Side-chain changes in a minibinder designed against LolB

A valine set between an aspartate and a phenylalanine in a surface loop marked the site on the target, the outer-membrane lipoprotein LolB from Candidatus Kinetoplastibacterium. All structures and effects described here were predicted by a model, and none was checked by experiment.

Target sequence: MLSRLFYTVSLFALCLLSSSCVHKSLINDRAFERTGSFYIVEKENSKTLRAFQGNFFWNDYDEYYEMGLSNFFGKRELYLKVSSENALLRTADGFYLQSLDVDSLVSQFLGYKIPMNSLRLWLKGYFAFNDVPEKLSKDKFNKTNFFVVSEWEVTLSSYDVFGPRKIILQRKQENSSITIKLIVKN

Starting sequence of the 65-residue binder: DDEEEIKKFQKEGLTVDKVKRLLRKYGSKNSEFFQKAFLRAAKGMSRKEANELFEKAEAEVEAEQ

Co-folded model of the target and the binder:
Amino acid sequence: MLSRLFYTVSLFALCLLSSSCVHKSLINDRAFERTGSFYIVEKENSKTLRAFQGNFFWNDYDEYYEMGLSNFFGKRELYLKVSSENALLRTADGFYLQSLDVDSLVSQFLGYKIPMNSLRLWLKGYFAFNDVPEKLSKDKFNKTNFFVVSEWEVTLSSYDVFGPRKIILQRKQENSSITIKLIVKN
Amino acid sequence: DDEEEIKKFQKEGLTVDKVKRLLRKYGSKNSEFFQKAFLRAAKGMSRKEANELFEKAEAEVEAEQ
């Protein structure tokens, strides 16, 4: 009799803890945090050369930021950590690079220079340009939804209070293209 | 002082009307300050609740144009 009561109370307690852990994403005022899915497609001569998709996270702590790409099974494929003093890139197969130049690090992995420090700001909805970029446009809520910088076509939409929840970077050169899509889930 | 105003906003609690006041004052002129102030006041709220509050306040301010 007592073991059945103990067992049922223990199971109930476990259920409560699990439910509590699953249902809340709380605001952290010390870090900018985004999670979601990503999609990267590289094409050559209208054929898909490479396609890579999965889940991402992005954490920005002011002093540094970090991001990770993983497949849909949870295996981390890429990790990036960037501060003013250093950028570090790491892959699941043990590939490891450091540099002061994060865009060069990313270029060695992806084959394209992505303006990572600009993307950091764009994810927050910050658009500080020295000169007005090509084809800058805004939506009906006066939020930036498209511009061209350094041959990257940048599309932004589905804003929440933290910034855009859909970001598309596209670059086309000659007979090749790369499209990077980020879909924020929270 | 920016920090003093953030603390004042934080003490007032987060309601649609208070977010609307913050949006009118800072939303288009200093979006970074608005975001910082909002997130400080929303600490510990669920992200869903905070976004719903913000979306409602933003829609009401636009409708008042």

Binder helices 3 and 4 met that valine, V161, and its neighbours, while the loop between them hydrogen-bonded to the backbone of target I27. Each variant was compared with the parent sequence, the best design up to that point, and mutations were carried forward only where stated.

F38Y added a hydroxyl to a helix 3 ring that rested against target V161. The modelled interaction was essentially unchanged. Tyrosine kept the same contact, suggesting that the ring did the packing and the hydroxyl added little.

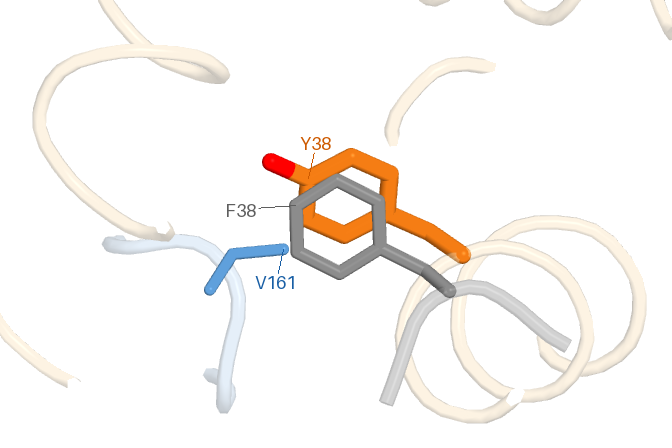
F38Y beside target V161, with the old side chain in gray, the new one in orange and the target in blue. The close-ups each come from a single predicted structure, whose polar contacts are dashed; the text follows the consensus of the predictions, so the two can differ.

E62R reversed the charge of a helix 4 residue lying against target F141. It was predicted to improve binding and entered the parent sequence. Arginine still packed against F141 and also hydrogen-bonded to its backbone, a possible benefit of a long side chain tipped with donors.

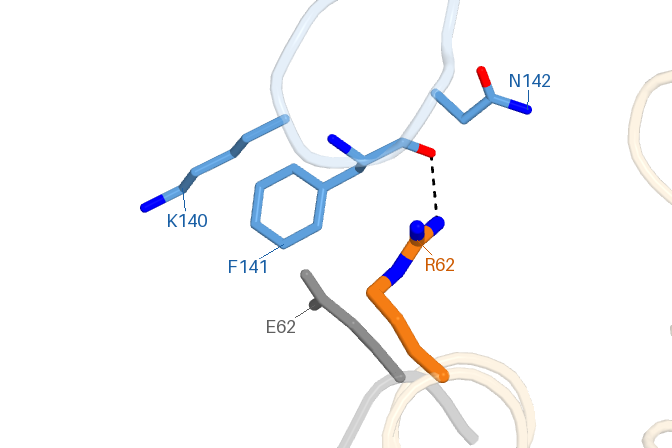
E62R with target K140, F141 and N142.

A50K lengthened a helix 4 residue that only grazed target I27. The variant was far less likely to bind, by the model, and could not be placed reliably on the target. A long, charged side chain probably fitted poorly beside the hydrophobic I27.

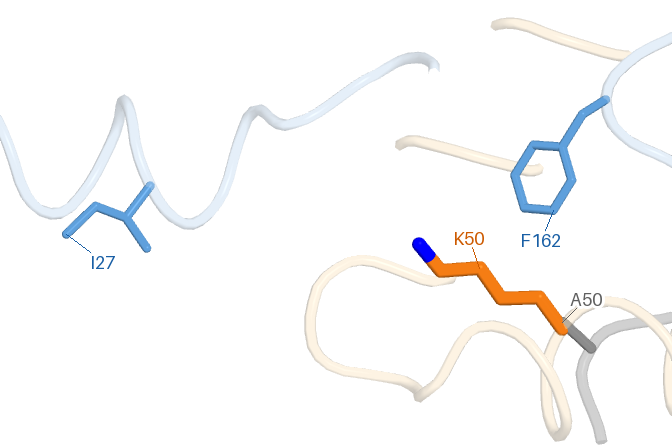
A50K with target I27 and F162.

R40K exchanged one basic residue for another in helix 3, where arginine made marginal contact with target D29. Predicted binding stayed about the same. Lysine was similarly peripheral, and the loss of packing between binder A42 and target I27 had no evident cost.

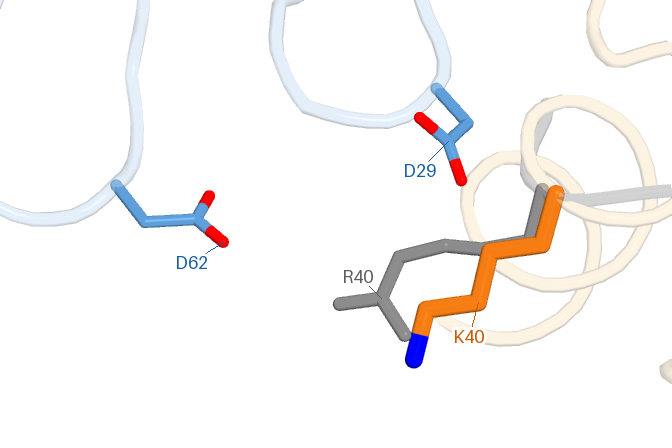
R40K with target D29 and D62.

E32D shortened a helix 3 side chain that leaned on target Y126. The modelled interaction became much weaker, with no dependable binding geometry. Because the charge was preserved, the reach or packing surface of glutamate's extra methylene probably mattered.

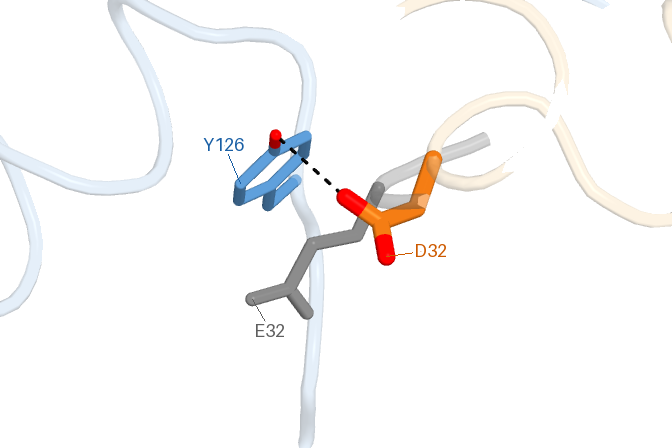
E32D beside target Y126.

Q35Y replaced a helix 3 glutamine that hydrogen-bonded to the backbone of target K124 and F162. The mutation was predicted to impair binding severely, and the binder's position became uncertain. A bulky phenol presumably could not reproduce the way a slender amide donates and accepts hydrogen bonds between target backbone segments.

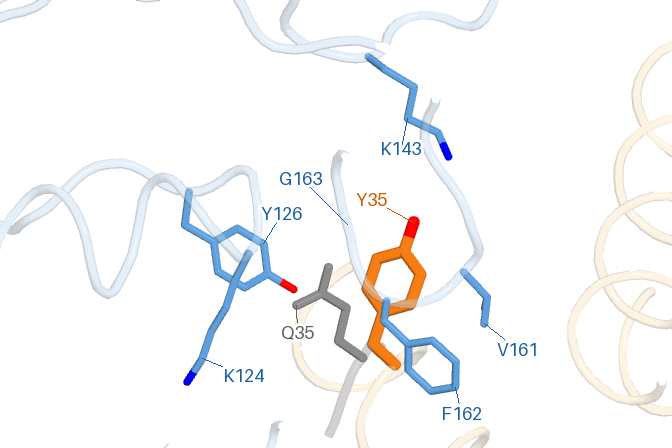
Q35Y among target K124, Y126, V161 and F162.

Q10R/E58I altered a helix 1 glutamine that brushed target D29 and a helix 4 glutamate that formed a salt bridge with target K143. By the model, this variant was less likely to bind. R10 formed a salt bridge with D29, and binder Q35 gained a hydrogen bond to target Y126 and packing against F162, but I58 made no lasting contact. Losing the K143 pairing may have outweighed these gains, although the mutations were not tested separately.

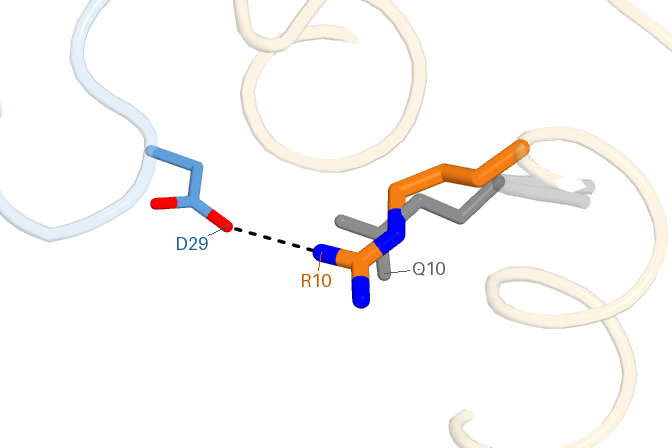
Q10R beside target D29, with the old binder superimposed on the new pose.

E32W/F34M changed the glutamate against target Y126 and a helix 3 phenylalanine at the fringe of target V161. The pair was predicted to impair binding. No reliable complex emerged, so contacts could not show which mutation was responsible.

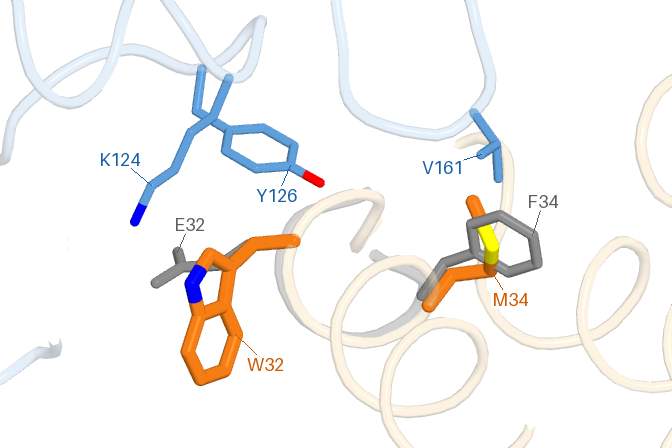
E32W/F34M with target K124, Y126 and V161.

R47Q removed a helix 4 charge close to target R34. The arginine had packed against target S25, F162 and N186 and hydrogen-bonded to the backbone of E33. The modelled interaction got weaker. Glutamine retained a backbone hydrogen bond with S25 and packing against S25 and F162, but lost E33 and N186. Elsewhere, binder K43 gained a salt bridge with target D29, while binder L39 and A42 lost contact with D29 and I27, respectively. Arginine's reach apparently counted for more than any repulsion from R34.

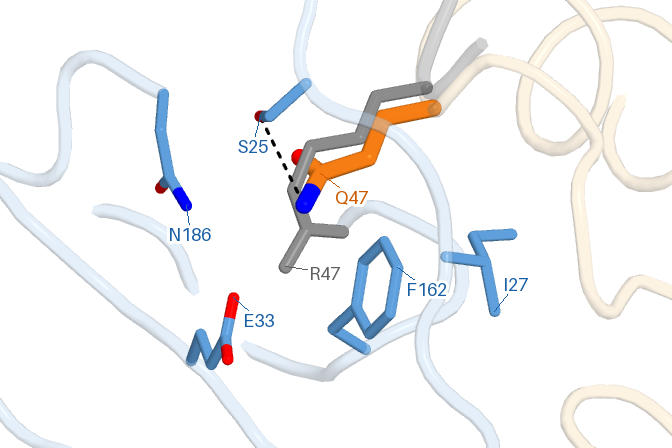
R47Q with target S25, I27, E33, F162 and N186.

R40K/G44Y combined the earlier exchange near target D29 with replacement of the loop glycine whose backbone bonded to that of target I27. The model rated this variant much less likely to bind and found no convincing placement for it. Since R40K alone had been neutral, G44Y was the probable cause. The loop may need backbone angles that glycine adopts most easily, or may lack room for a ring.

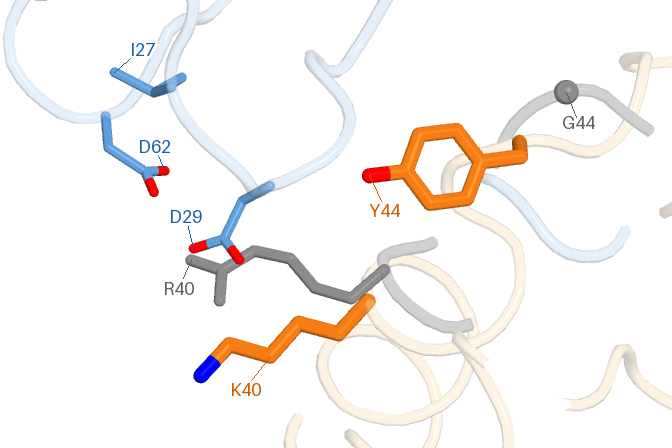
R40K/G44Y with target I27, D29 and D62.

E58W put an indole in place of the glutamate paired with target K143. It was predicted to impair binding, and the arrangement of the complex was left in doubt. Tryptophan cannot form a salt bridge, a likely reason that also fitted the variant containing E58I.

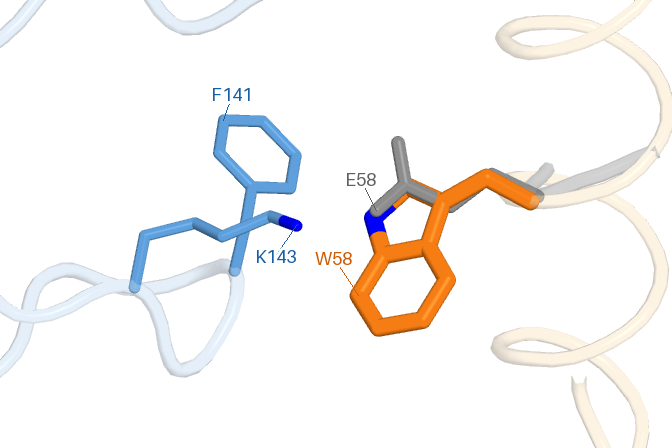
E58W with target F141 and K143.

S31F enlarged a helix 3 residue that scarcely reached target Y126. The modelled interaction became much stronger, and the variant became the parent sequence. F31 packed against target K143 and Y159, the backbones of binder G27 and S28 gained hydrogen bonds to target N142, and binder Q35 bonded to the backbone of target V161. The ring probably filled vacant space and helped seat helix 2, outweighing the packing lost from binder L39 and K43 to target D29 and from binder A42 to target I27.

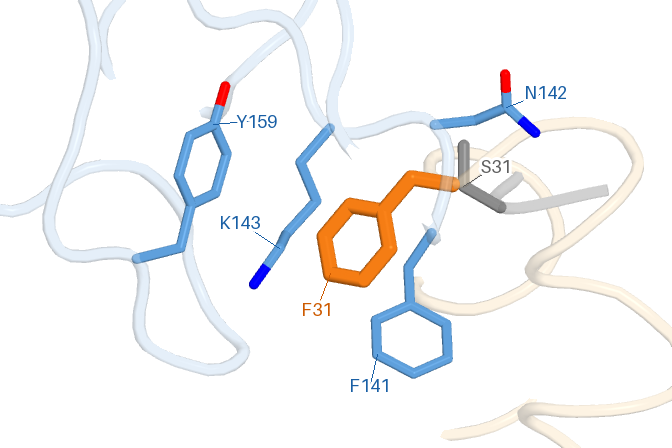
S31F with target F141, N142, K143 and Y159, with the old binder superimposed on the new pose.

N51G removed a helix 4 side chain that lay against target D160 and F162 and hydrogen-bonded to D160 and the V161 backbone. This variant was less likely to bind, according to the model. Glycine held no steady contact, and new packing of binder F31 on target V161 and binder A42 on target I27 did not compensate. The missing amide bonds were the likely cost, perhaps along with a less stable helix.

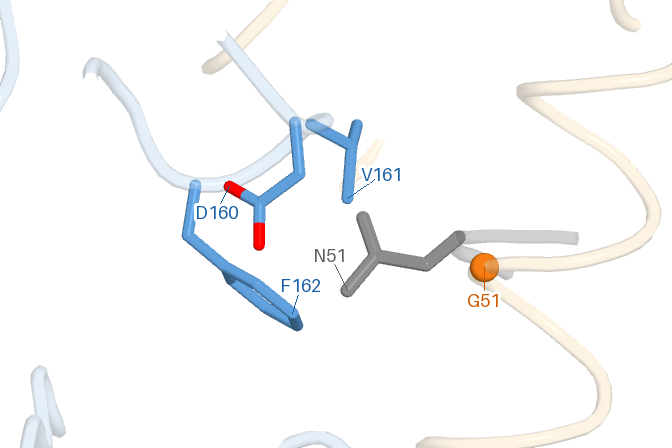
N51G with target D160, V161 and F162.

E58K reversed the charge of the glutamate that bridged to target K143 and, in this parent, also touched target F141 and sat near the acidic D139. The mutation was predicted to impair binding greatly. Lysine placed a positive charge beside K143, and binder G27 lost its bond to target N142. Attraction had presumably turned into repulsion, consistent with a preference for an acid here.

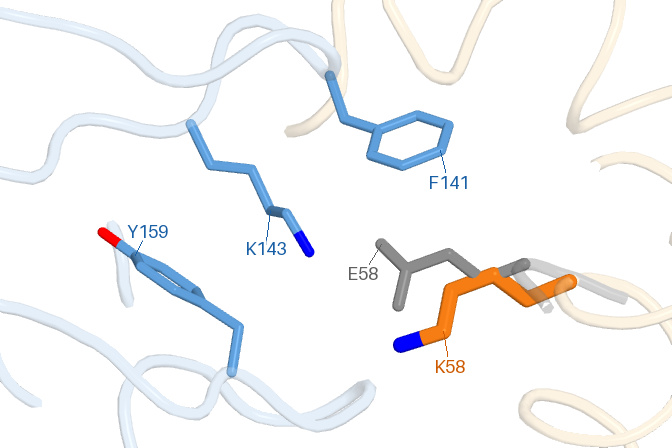
E58K with target F141, K143 and Y159.

F54Y/V61I modified two helix 4 residues, a ring lying on target D160 and V161 and a valine against target F141. The modelled interaction grew stronger, and both mutations joined the parent sequence. Y54 kept its packing and added a hydrogen bond to target K143, while I61 stayed on F141. Binder F34 and A42 also gained packing against target V161 and I27, respectively. Either the hydroxyl or the larger aliphatic group could have helped, and their contributions were not separated.

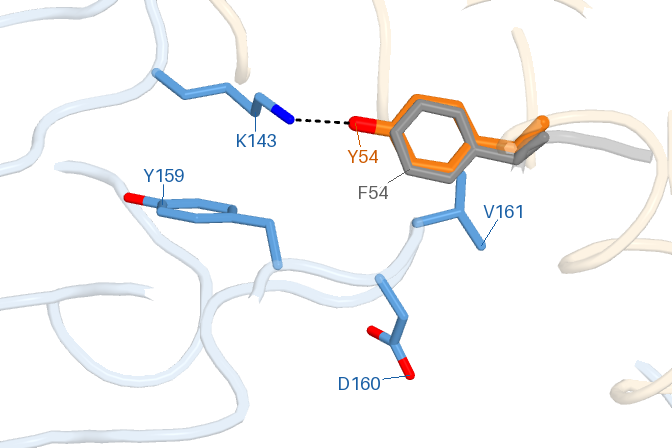
F54Y with target K143, Y159, D160 and V161.

F31R substituted a basic side chain for the ring against target K143 and Y159. By the model, binding became far less likely. Arginine still touched K143 but brought a like charge to it and lost Y159. Hydrogen bonds from binder Y54 to K143 and from binder G27 to target N142 disappeared. Repulsion and lost aromatic packing probably outweighed the new contacts of binder R40 with target D29 and of binder R47 with target I27 and N186.

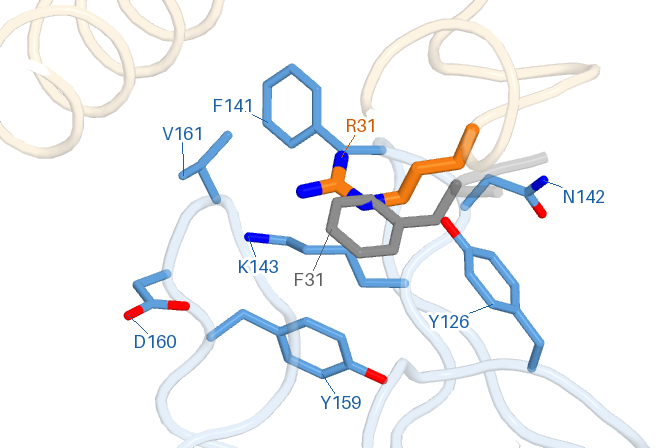
F31R among target residues including N142, K143 and Y159.

F31S/R62E restored two starting residues, replacing the ring on target K143 and Y159 and the arginine that lay on target F141 near K140. The modelled interaction weakened sharply. S31 made no persistent contact, binder G27 lost its bond to target N142, and binder F34 left target V161. E62 kept the F141 contact and formed a salt bridge with K140, so the contacts suggested that the missing ring was the larger problem.

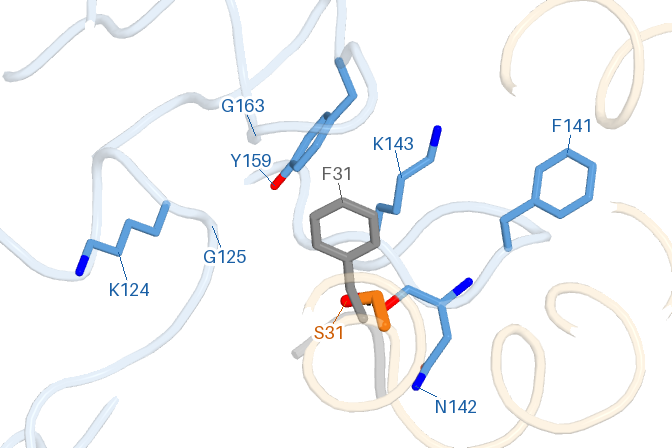
F31S among target residues including N142, K143 and Y159.

R62E alone changed the same arginine beside target F141 and K140, leaving binder F31 in place. The variant was about as likely to bind as the parent, by the model. Glutamate packed against both target residues and formed a salt bridge with K140, while the bond from binder G27 to target N142 was lost. This implicated F31S in the preceding decline. Arginine's earlier advantage apparently depended on context, and its bond to the F141 backbone was already absent in this parent.

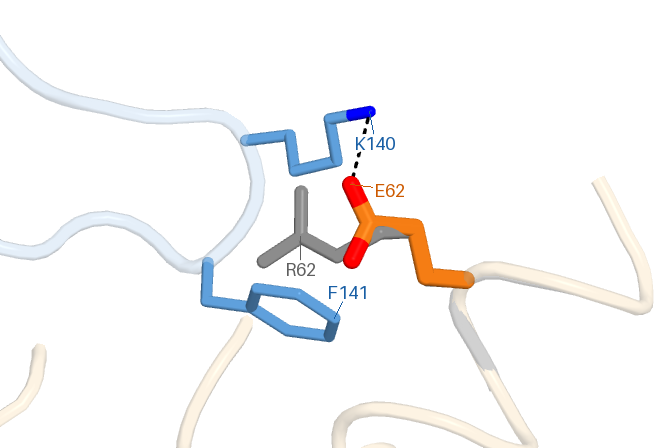
R62E with target K140 and F141.

The best design carried S31F/F54Y/V61I/E62R. It had a confidently predicted interface and was, by the model, far more likely to bind than the starting design.

Final sequence: DDEEEIKKFQKEGLTVDKVKRLLRKYGSKNFEFFQKAFLRAAKGMSRKEANELYEKAEAEIRAEQ

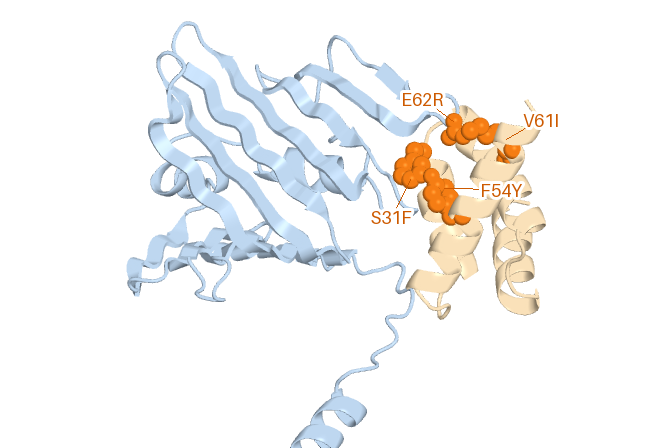
The final complex, with the target in pale blue, the binder in pale orange and side chains differing from the start as orange spheres.

Overall, the predictions favored surrounding target K143 with a phenyl ring at binder position 31, which also reached target Y159, and a glutamate at binder position 58. Binder Y54, which bonded to the same lysine, and I61, against target F141, were favored as a pair. Around target D160, V161 and F162, the model preferred the hydrogen-bonding amides of binder Q35 and N51 and accepted either phenylalanine or tyrosine at position 38. It also favored a full-length glutamate at binder position 32 against target Y126. Along target S25 and I27, the preferred binder residues were glycine at 44, a long arginine at 47 and a small alanine at 50.

Binder position 40 tolerated either arginine or lysine, and position 62 accepted either charge in the final context. The predictions argued most strongly against positive charge at 31 or 58, a return to serine at 31, a shorter acid at 32, and large replacements at 35, 50 and probably 44.